Nanobody replacements against NrdH-redoxin

The target is NrdH-redoxin from Salinicoccus: MNKKVNVVVWEKQDCPYCEEVKRYLTDNGFEYRTVDISRHEALREVLLIKYGVDDVPVVEIGFGNRFDAVTEMGIPKLEKTIRHYRMSN

The starting nanobody, numbered sequentially along the chain: QVQLVESGGGLVQAGGSLRLSCAVSGRTSGISAVGWFRQAPGKEREFVAGISWSTGDTYVADSAKGRFTISRDNAKNSVYLQMDSLKPEDTALYYCAAVRLSYSPEDEVYVATIYWGQGTQVTVSS

Structure prediction before any mutation:
């Protein structure tokens, strides 16, 4: 079985930058899953506790239960982070 | 399933220090982060500090940066909030919270649960 990087996009409704992130991932052949913080008040608190941010997008990238998180705005930062996982395989 | 017990609160003079403890017990496997929140009378609950198990990184709210430090002791399943240079504005009920976030391959969904403690009172006199 080929090892595959796990990508999770934390998003909310009516979030143009969240859509930009998902488009980038799709266009570059990355599968990803989403967590919509609009659906559950507690999910914003998860982001605060785990990553110190209360807004989206947040992109988690990793294997198993080890994840890096991209919390900064901008596709270049996401691209730099996700490249490390392709190179580390 | 998970129980959180805060301790270490009390009355302290401005400029003083306190160390809060949060003992985490019960079904603790899968806890991915623990943090502290506070709520003063008439105010909304606000984030104070958090520590991520997955990265080891810590986060401190702007109002407490440089004064508060969060840490953990894995052997005791405990998380600490060291509060230095306390101000009257820090007076609040302090809660710890623990996060379990897991992926269910069968359901293809992330499951998130937050467990809250009962709180410990911190009162800072001028």
């Amino acid at each position: 079985m080929n090892k595959k990087v796990n990508v999770v996009v934390w998003e909310k409704q009516d979030c143009p930058y969240c859509e930009e992130v998902k488009r980038y991932l799709t266009d570059n052949g990355f599968e990803y899953r989403t967590v919509d913080i609009s659906r559950h008040e507690a999910l914003r608190e998860v982001l605060l506790i785990k990553y110190g941010v209360d807004d989206v997008p947040v992109v988690e990238i990793g294997f198993g239960n080890r994840f890096d998180a991209v919390t900064e705005m901008g596709i270049p930062k996401l691209e730099k982070t996700i490249r490390h996982y392709r190179m580390s395989n | 399933q998970v129980q959180l017990v805060e301790s270490g609160g009390g009355l302290v003079q401005a400029g003083g220090s306190l160390r809060l403890s949060c003992a985490v017990s019960g079904r603790t496997s899968g806890i991915s982060a623990v943090g502290w929140f506070r709520q003063a009378p008439g105010k909304e609950r606000e984030f104070v500090a958090g520590i991520s198990w997955s990265t080891g990184d810590t986060y401190v709210a702007d109002s407490a940066k440089g004064r508060f430090t969060i840490s953990r002791d894995n052997a005791k399943n405990s998380v600490y909030l060291q509060m230095d240079s306390l101000k009257p504005e820090d007076t609040a009920l302090y809660y710890c919270a623990a996060v379990r976030l897991s992926y269910s391959p069968e359901d293809e969904v992330y499951v998130a649960t937050i467990y809250w403690g009962q709180g410990t009172q911190v009162t800072v006199s001028s």

All structures and outcomes here are computed predictions, not measurements.

Trial 1. Consider I114->D, which is predicted to worsen binding relative to the template, the best design so far (here the starting nanobody). I114, in the binder's CDR3 loop, rests against target A42 and V46, and the variant cannot be placed reliably. In this template, a charge may be a poor substitute for that nonpolar contact.

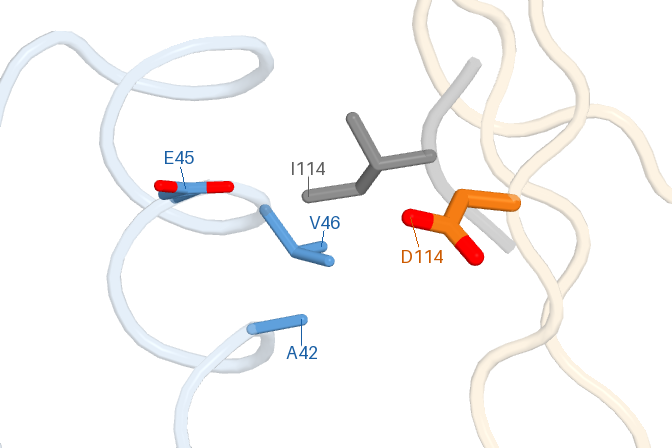
I114->D near target A42, E45 and V46, with the old side chain gray, the new one orange and target residues blue. Only one of the repeated predictions is pictured each time, with dashes for its possible hydrogen bonds; the discussion ignores those that don't recur across predictions.

Trial 2. The predicted affinity of V34->L + S54->A + Y59->F + L101->Y comes out behind the template. Beforehand, binder Y59 lies against target K50, Y51 and G52, and L101 against target W10, while V34 and S54 only graze the surface. No dependable pose emerges, so the cause stays open.

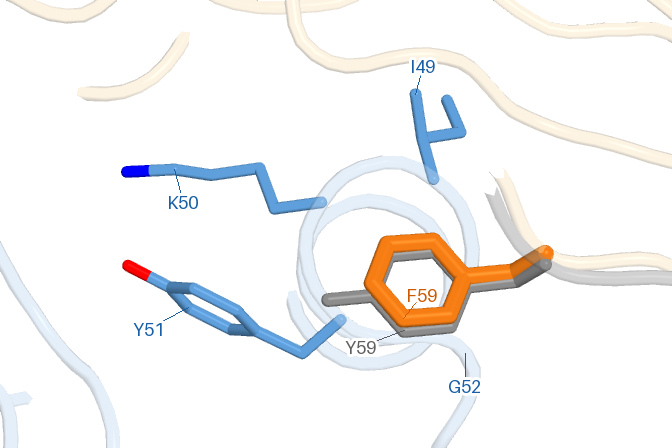
Y59->F near target I49, K50, Y51 and G52.

Trial 3. With G35->F + S52->D + S54->T + Y59->T, modelled binding drops. Binder G35 just reaches target I49, so a ring there might crowd the interface, and threonine at 59 offers less surface than tyrosine. Both ideas are guesses, as the variant's placement is uncertain.

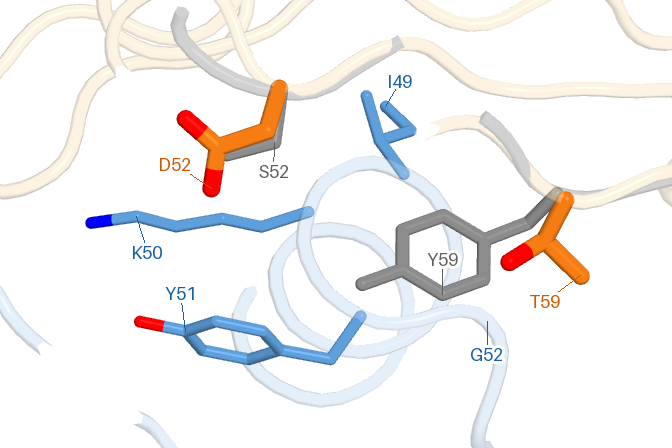
Y59->T and S52->D laid onto the template's pose, near target I49 through G52.

Trial 4. If S32->E is made, binding is expected to improve. In CDR1, serine touches target K50; the longer glutamate forms a salt bridge with that lysine and also reaches target V46. Binder V111 and A112 gain contacts among target H40, A42 and L43. These gains apparently outweigh the like charge of nearby target E60 and the loss of binder R45's salt bridge with target E45. This becomes the template.

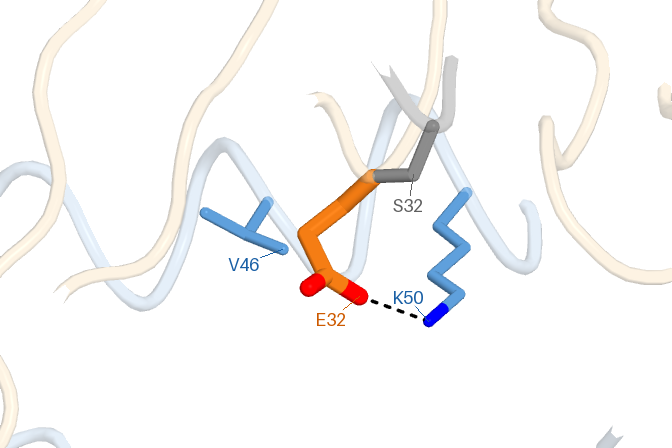
S32->E beside target V46 and K50.

Trial 5. The predicted effect of T55->S + E106->D + I114->D is positive, and all three are kept. Neither S55 nor D106 holds a target contact. D114 gives up isoleucine's packing against target A42 and E45 and sits near the latter's negative charge, while binder V99 now touches that glutamate. These contacts hardly explain the gain. I114->D alone was unfavorable in trial 1, so its effect may depend on the surrounding sequence.

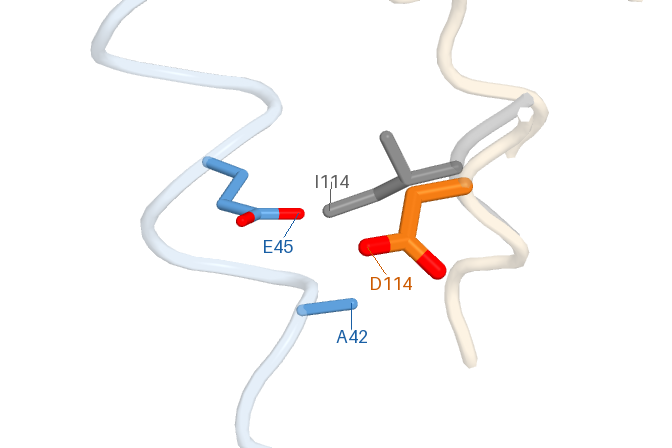
I114->D beside target A42 and E45.

Trial 6. Consider D57->S + T58->S + R100->S + V109->R, which tends to improve modelled binding and gives a new template. The binder shifts: the CDR2 serines brush target I49, Y59 settles against target L48 and I49, and S100 stays out of contact. R109 lies against target R39 despite their shared charge. A better fit on the hydrophobic part of the target helix may be responsible, but no replacement is isolated.

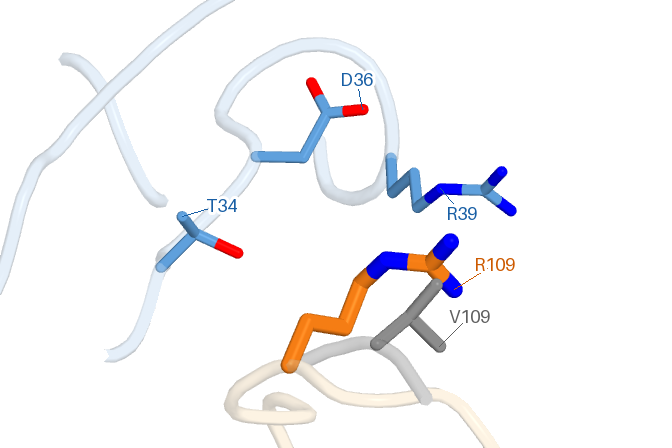
V109->R near target T34, D36 and R39, with the old binder laid onto the new pose.

Trial 7. The computed affinity of G50->D + S52->T + S57->F + A112->G falls far behind the template, with no trustworthy pose. The three small CDR2 residues skim target I49, where added charge or bulk may fit poorly. Glycine at 112 also removes the methyl group of a residue that meets target H40 and L43.

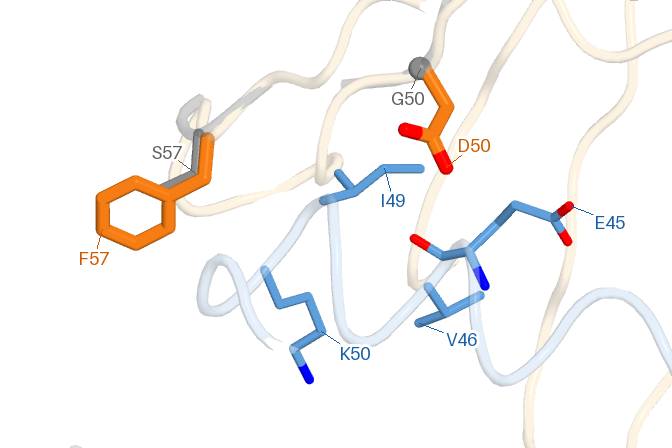
G50->D and S57->F laid onto the template's pose, near target E45, V46, I49 and K50.

Trial 8. With A33->T + S57->N + Y103->Q, predicted binding holds about steady. T33 keeps contact with target I49 and adds V46, and N57 hydrogen-bonds to the backbone of target K50. Q103, however, loses the tyrosine's contact with target R33. Gains and losses may cancel, and the template stays.

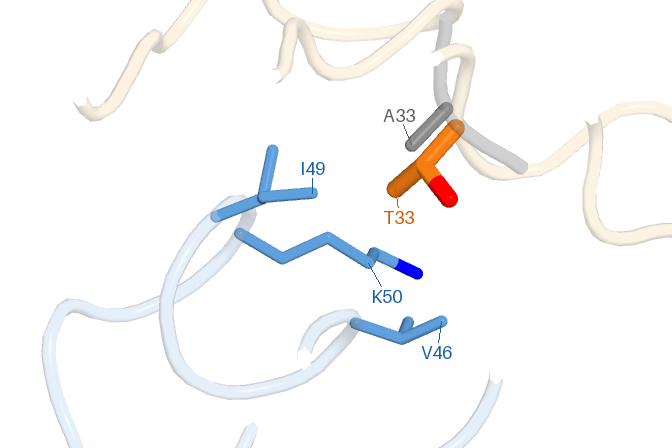
A33->T beside target V46, I49 and K50.

Trial 9. If S52->Q is made, binding is expected to be badly compromised. Serine only skims target I49 and K50, whereas glutamine presses against the lysine. Binder A33 leaves target I49, and binder R109 leaves target R39. The longer side chain may be hard to accommodate so near the helix.

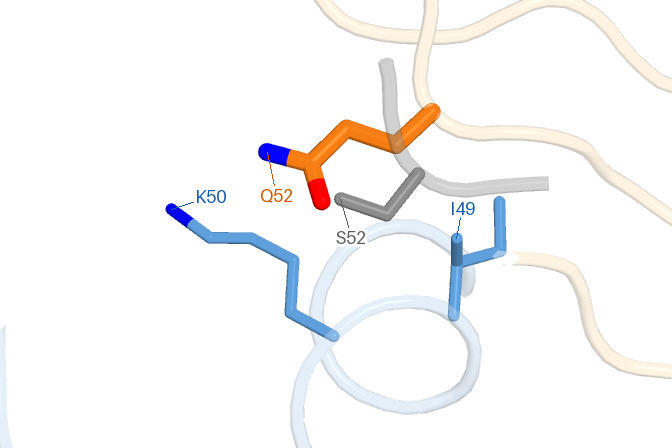
S52->Q beside target I49 and K50.

Trial 10. The modelled effect of S52->V + R109->Y + Y110->F is strongly negative. V52 sits against target I49 and K50, Y109 hydrogen-bonds to target R39, and F110 retains the tyrosine's packing and backbone hydrogen bond. Binder A33 again loses target I49, but the contacts do not explain so large a drop.

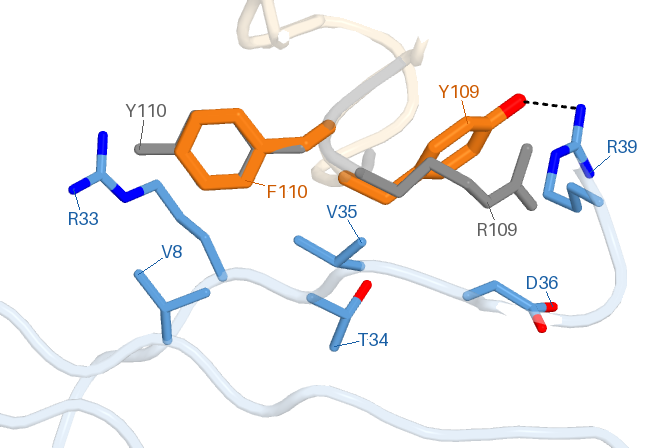
Y110->F and R109->Y near target V8, R33 through D36, and R39.

Trial 11. Consider A33->E + G50->W + Y59->L + Y110->F, which greatly worsens predicted binding and leaves the pose unresolved. Binder A33, G50 and Y59 all border target I49. A carboxylate and a bulky indole plausibly disrupt the fit around that isoleucine, though Y110->F, shared with trial 10, may also contribute.

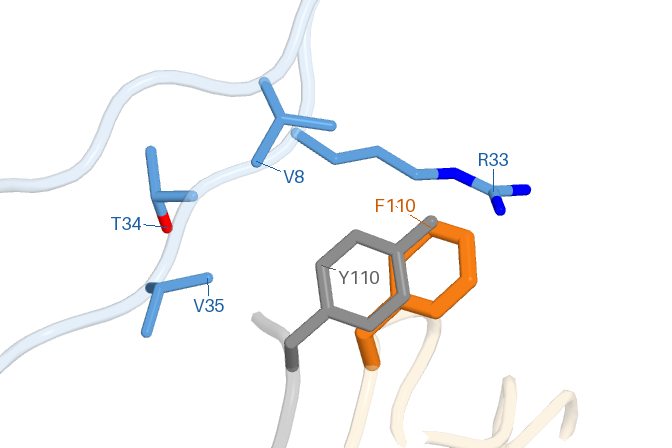
Y110->F laid onto the template's pose, near target V8, R33, T34 and V35.

Trial 12. The predicted affinity of S52->T comes out about even with the template, which is retained. Threonine makes fuller contact with target K50, while binder A33 and R109 lose the same contacts as in trial 9. Those losses alone therefore cannot explain glutamine's penalty; side-chain length is a likelier difference.

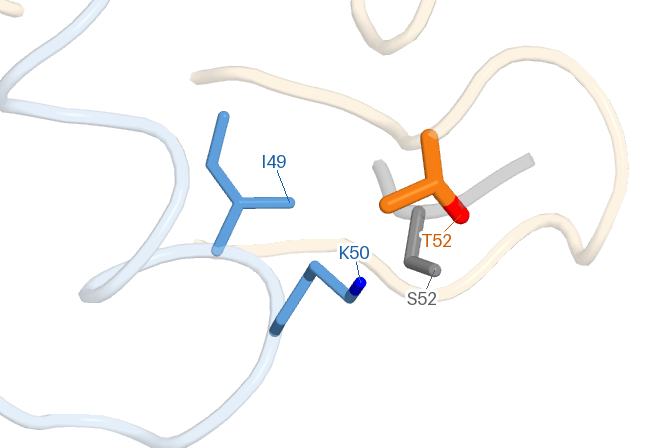
S52->T beside target I49 and K50.

Trial 13. With S57->R + S58->R + Y59->N + Y110->P, computed binding drops. The pose moves, R57 meets target Y51, and position 59 trades target L48 and I49 for Y51, G52 and a hydrogen bond to the K50 backbone. P110 keeps target V35 but loses V8, R33 and the backbone hydrogen bond with T34. Proline lacks both an aromatic ring and a backbone NH, so it probably suits this target strand poorly.

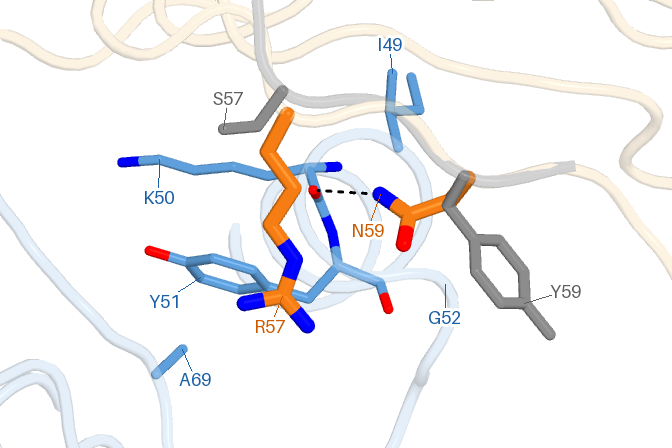
Y59->N and S57->R near target I49 through G52, with the old binder laid onto the new pose.

Trial 14. If S54->R + V99->A + E108->G is made, binding is expected to improve, and this becomes the template. Where valine touched target V46, A99 meets target A42 and L43, and binder framework residue F37 gains target E41 and A42. G108 lightly touches target Y32 through T34, while R54 has no lasting contact. The smaller alanine may let the helix seat differently, though its share of the gain is unknown.

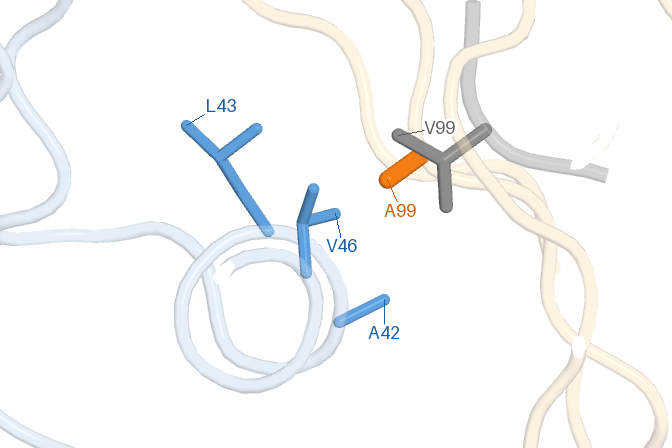
V99->A beside target A42, L43 and V46.

Trial 15. The predicted effect of S57->T + S58->T + S102->T is roughly neutral, so none is kept. Positions 57 and 58 still only graze the target around I49, and 102 remains out of contact. The added methyl groups seem to find little to bury.

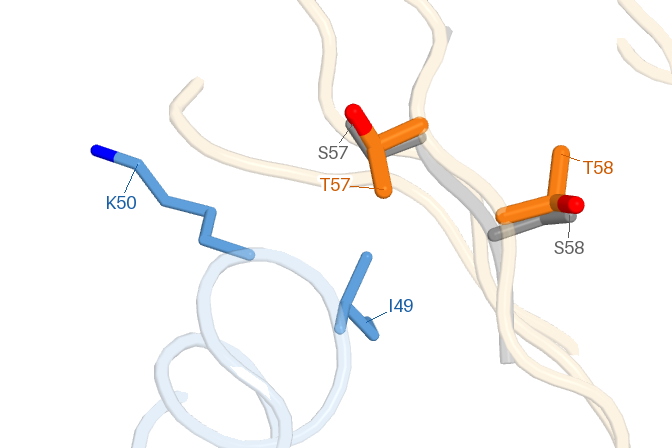
S57->T and S58->T near target I49 and K50.

Trial 16. Consider E32->F + Y59->I + G108->D + A112->G, which sharply weakens modelled binding and yields no reliable pose. Phenylalanine cannot form the salt bridge with target K50. The binder also gives up the ring against target L48 and I49 and the alanine against target H40. Any of these could matter.

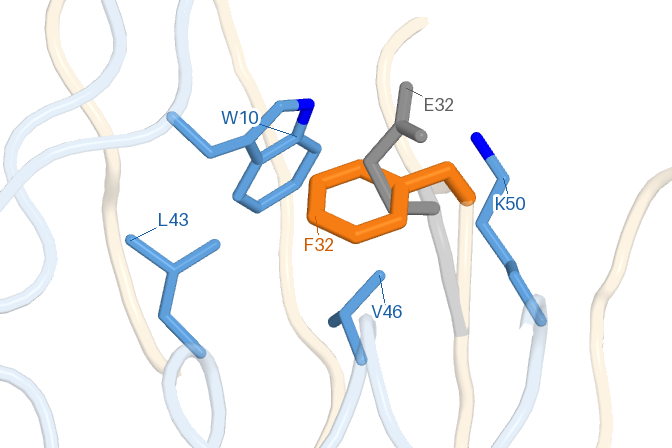
E32->F laid onto the template's pose, near target W10, L43, V46 and K50.

Trial 17. The predicted affinity of E32->M + Y59->W + Y110->N comes out far behind the template, again without a settled pose. The replacements remove the charge facing target K50, enlarge the ring beside target L48 and I49, and take away the ring covering target V8, R33 and V35. Their costs cannot be separated.

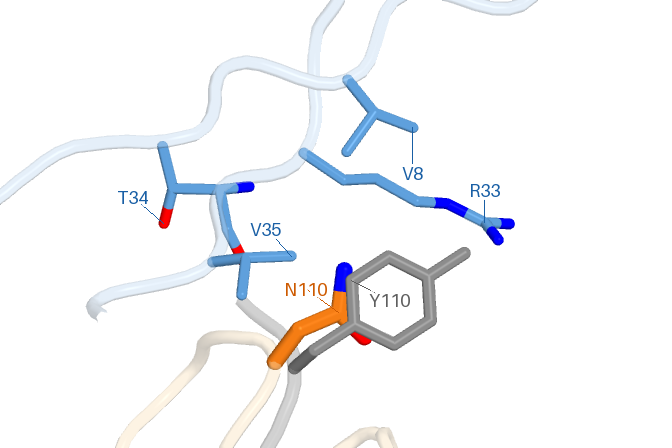
Y110->N laid onto the template's pose, near target V8, R33, T34 and V35.

Trial 18. With S29->F, modelled binding holds about steady and the template stands. Neither side chain at this CDR1 position engages the target, which probably explains the indifference.

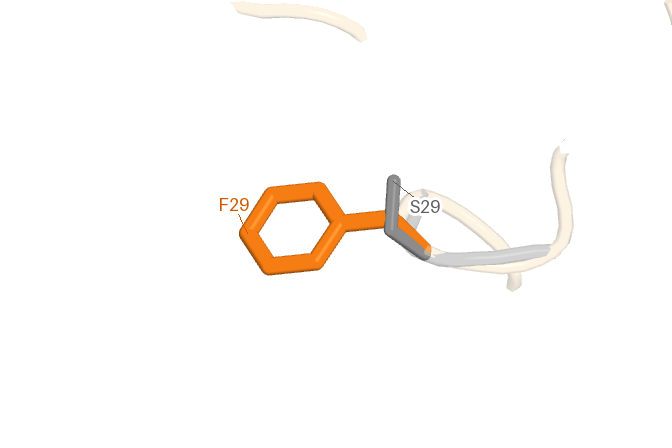
S29->F, with no target residue close enough to draw.

Trial 19. If S102->E is made, binding is expected to be essentially untouched, and the replacement is not kept. Like serine, glutamate finds no stable partner on the target, although both its neighbors in CDR3 do.

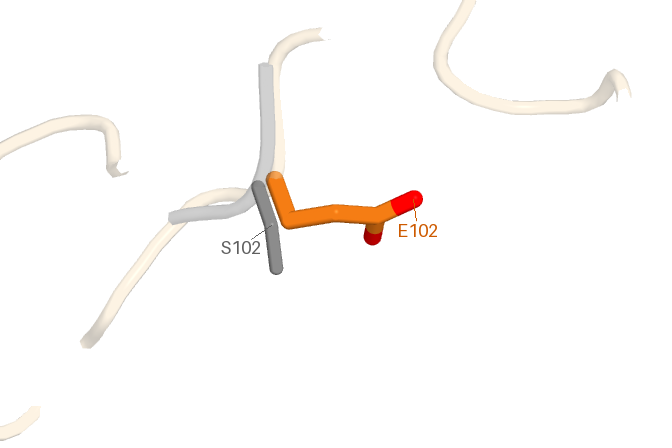
S102->E, with no target residue within drawing range.

The best design overall is the template from trial 14: QVQLVESGGGLVQAGGSLRLSCAVSGRTSGIEAVGWFRQAPGKEREFVAGISWRSGSSYVADSAKGRFTISRDNAKNSVYLQMDSLKPEDTALYYCAAASLSYSPDDGRYVATDYWGQGTQVTVSS

It carries S32->E + S54->R + T55->S + D57->S + T58->S + V99->A + R100->S + E106->D + E108->G + V109->R + I114->D. It is predicted to bind far better than the starting nanobody, with moderate confidence in the modelled interface.

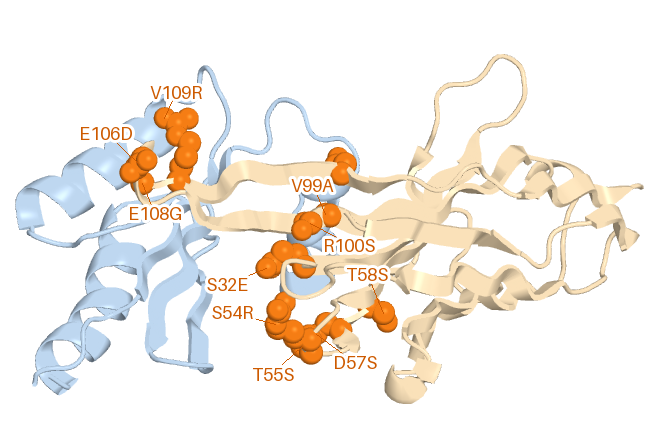
The whole final complex, with the target pale blue, the binder pale orange and side chains that differ from the start as orange spheres.

The predictions favor a binder that covers both the target's A42 to K50 helix and its R33 to V35 strand. The best-supported choice is glutamate at binder position 32, paired with target K50, the only gain shown by a lone replacement. Target I49 is enclosed by the binder's small A33 and aromatic F47 and Y59. At the start of the helix, binder A99 meets target A42 and L43, and framework residues F37, R45 and W116 engage target E41, the arginine through a salt bridge. Binder D114 hydrogen-bonds to the backbone of target E41, A42 and L43, a natural role for a carboxylate at a helix's amino end, although it was unfavorable in the starting sequence.

On the strand side, the favored design uses large hydrophobic or aromatic CDR3 residues: L101 against target W10, Y103 against target R33, and Y110 across target V8, R33 and V35, with its backbone bonded to T34.

The predictions argue for serine or threonine at binder position 52 and against glutamine. Less certainly, since the evidence comes from combined replacements, they discourage charge or bulk at binder position 50, glycine at 112, and giving up E32, Y59 or Y110. The replacements tried at binder positions 29 and 102 make little predicted difference.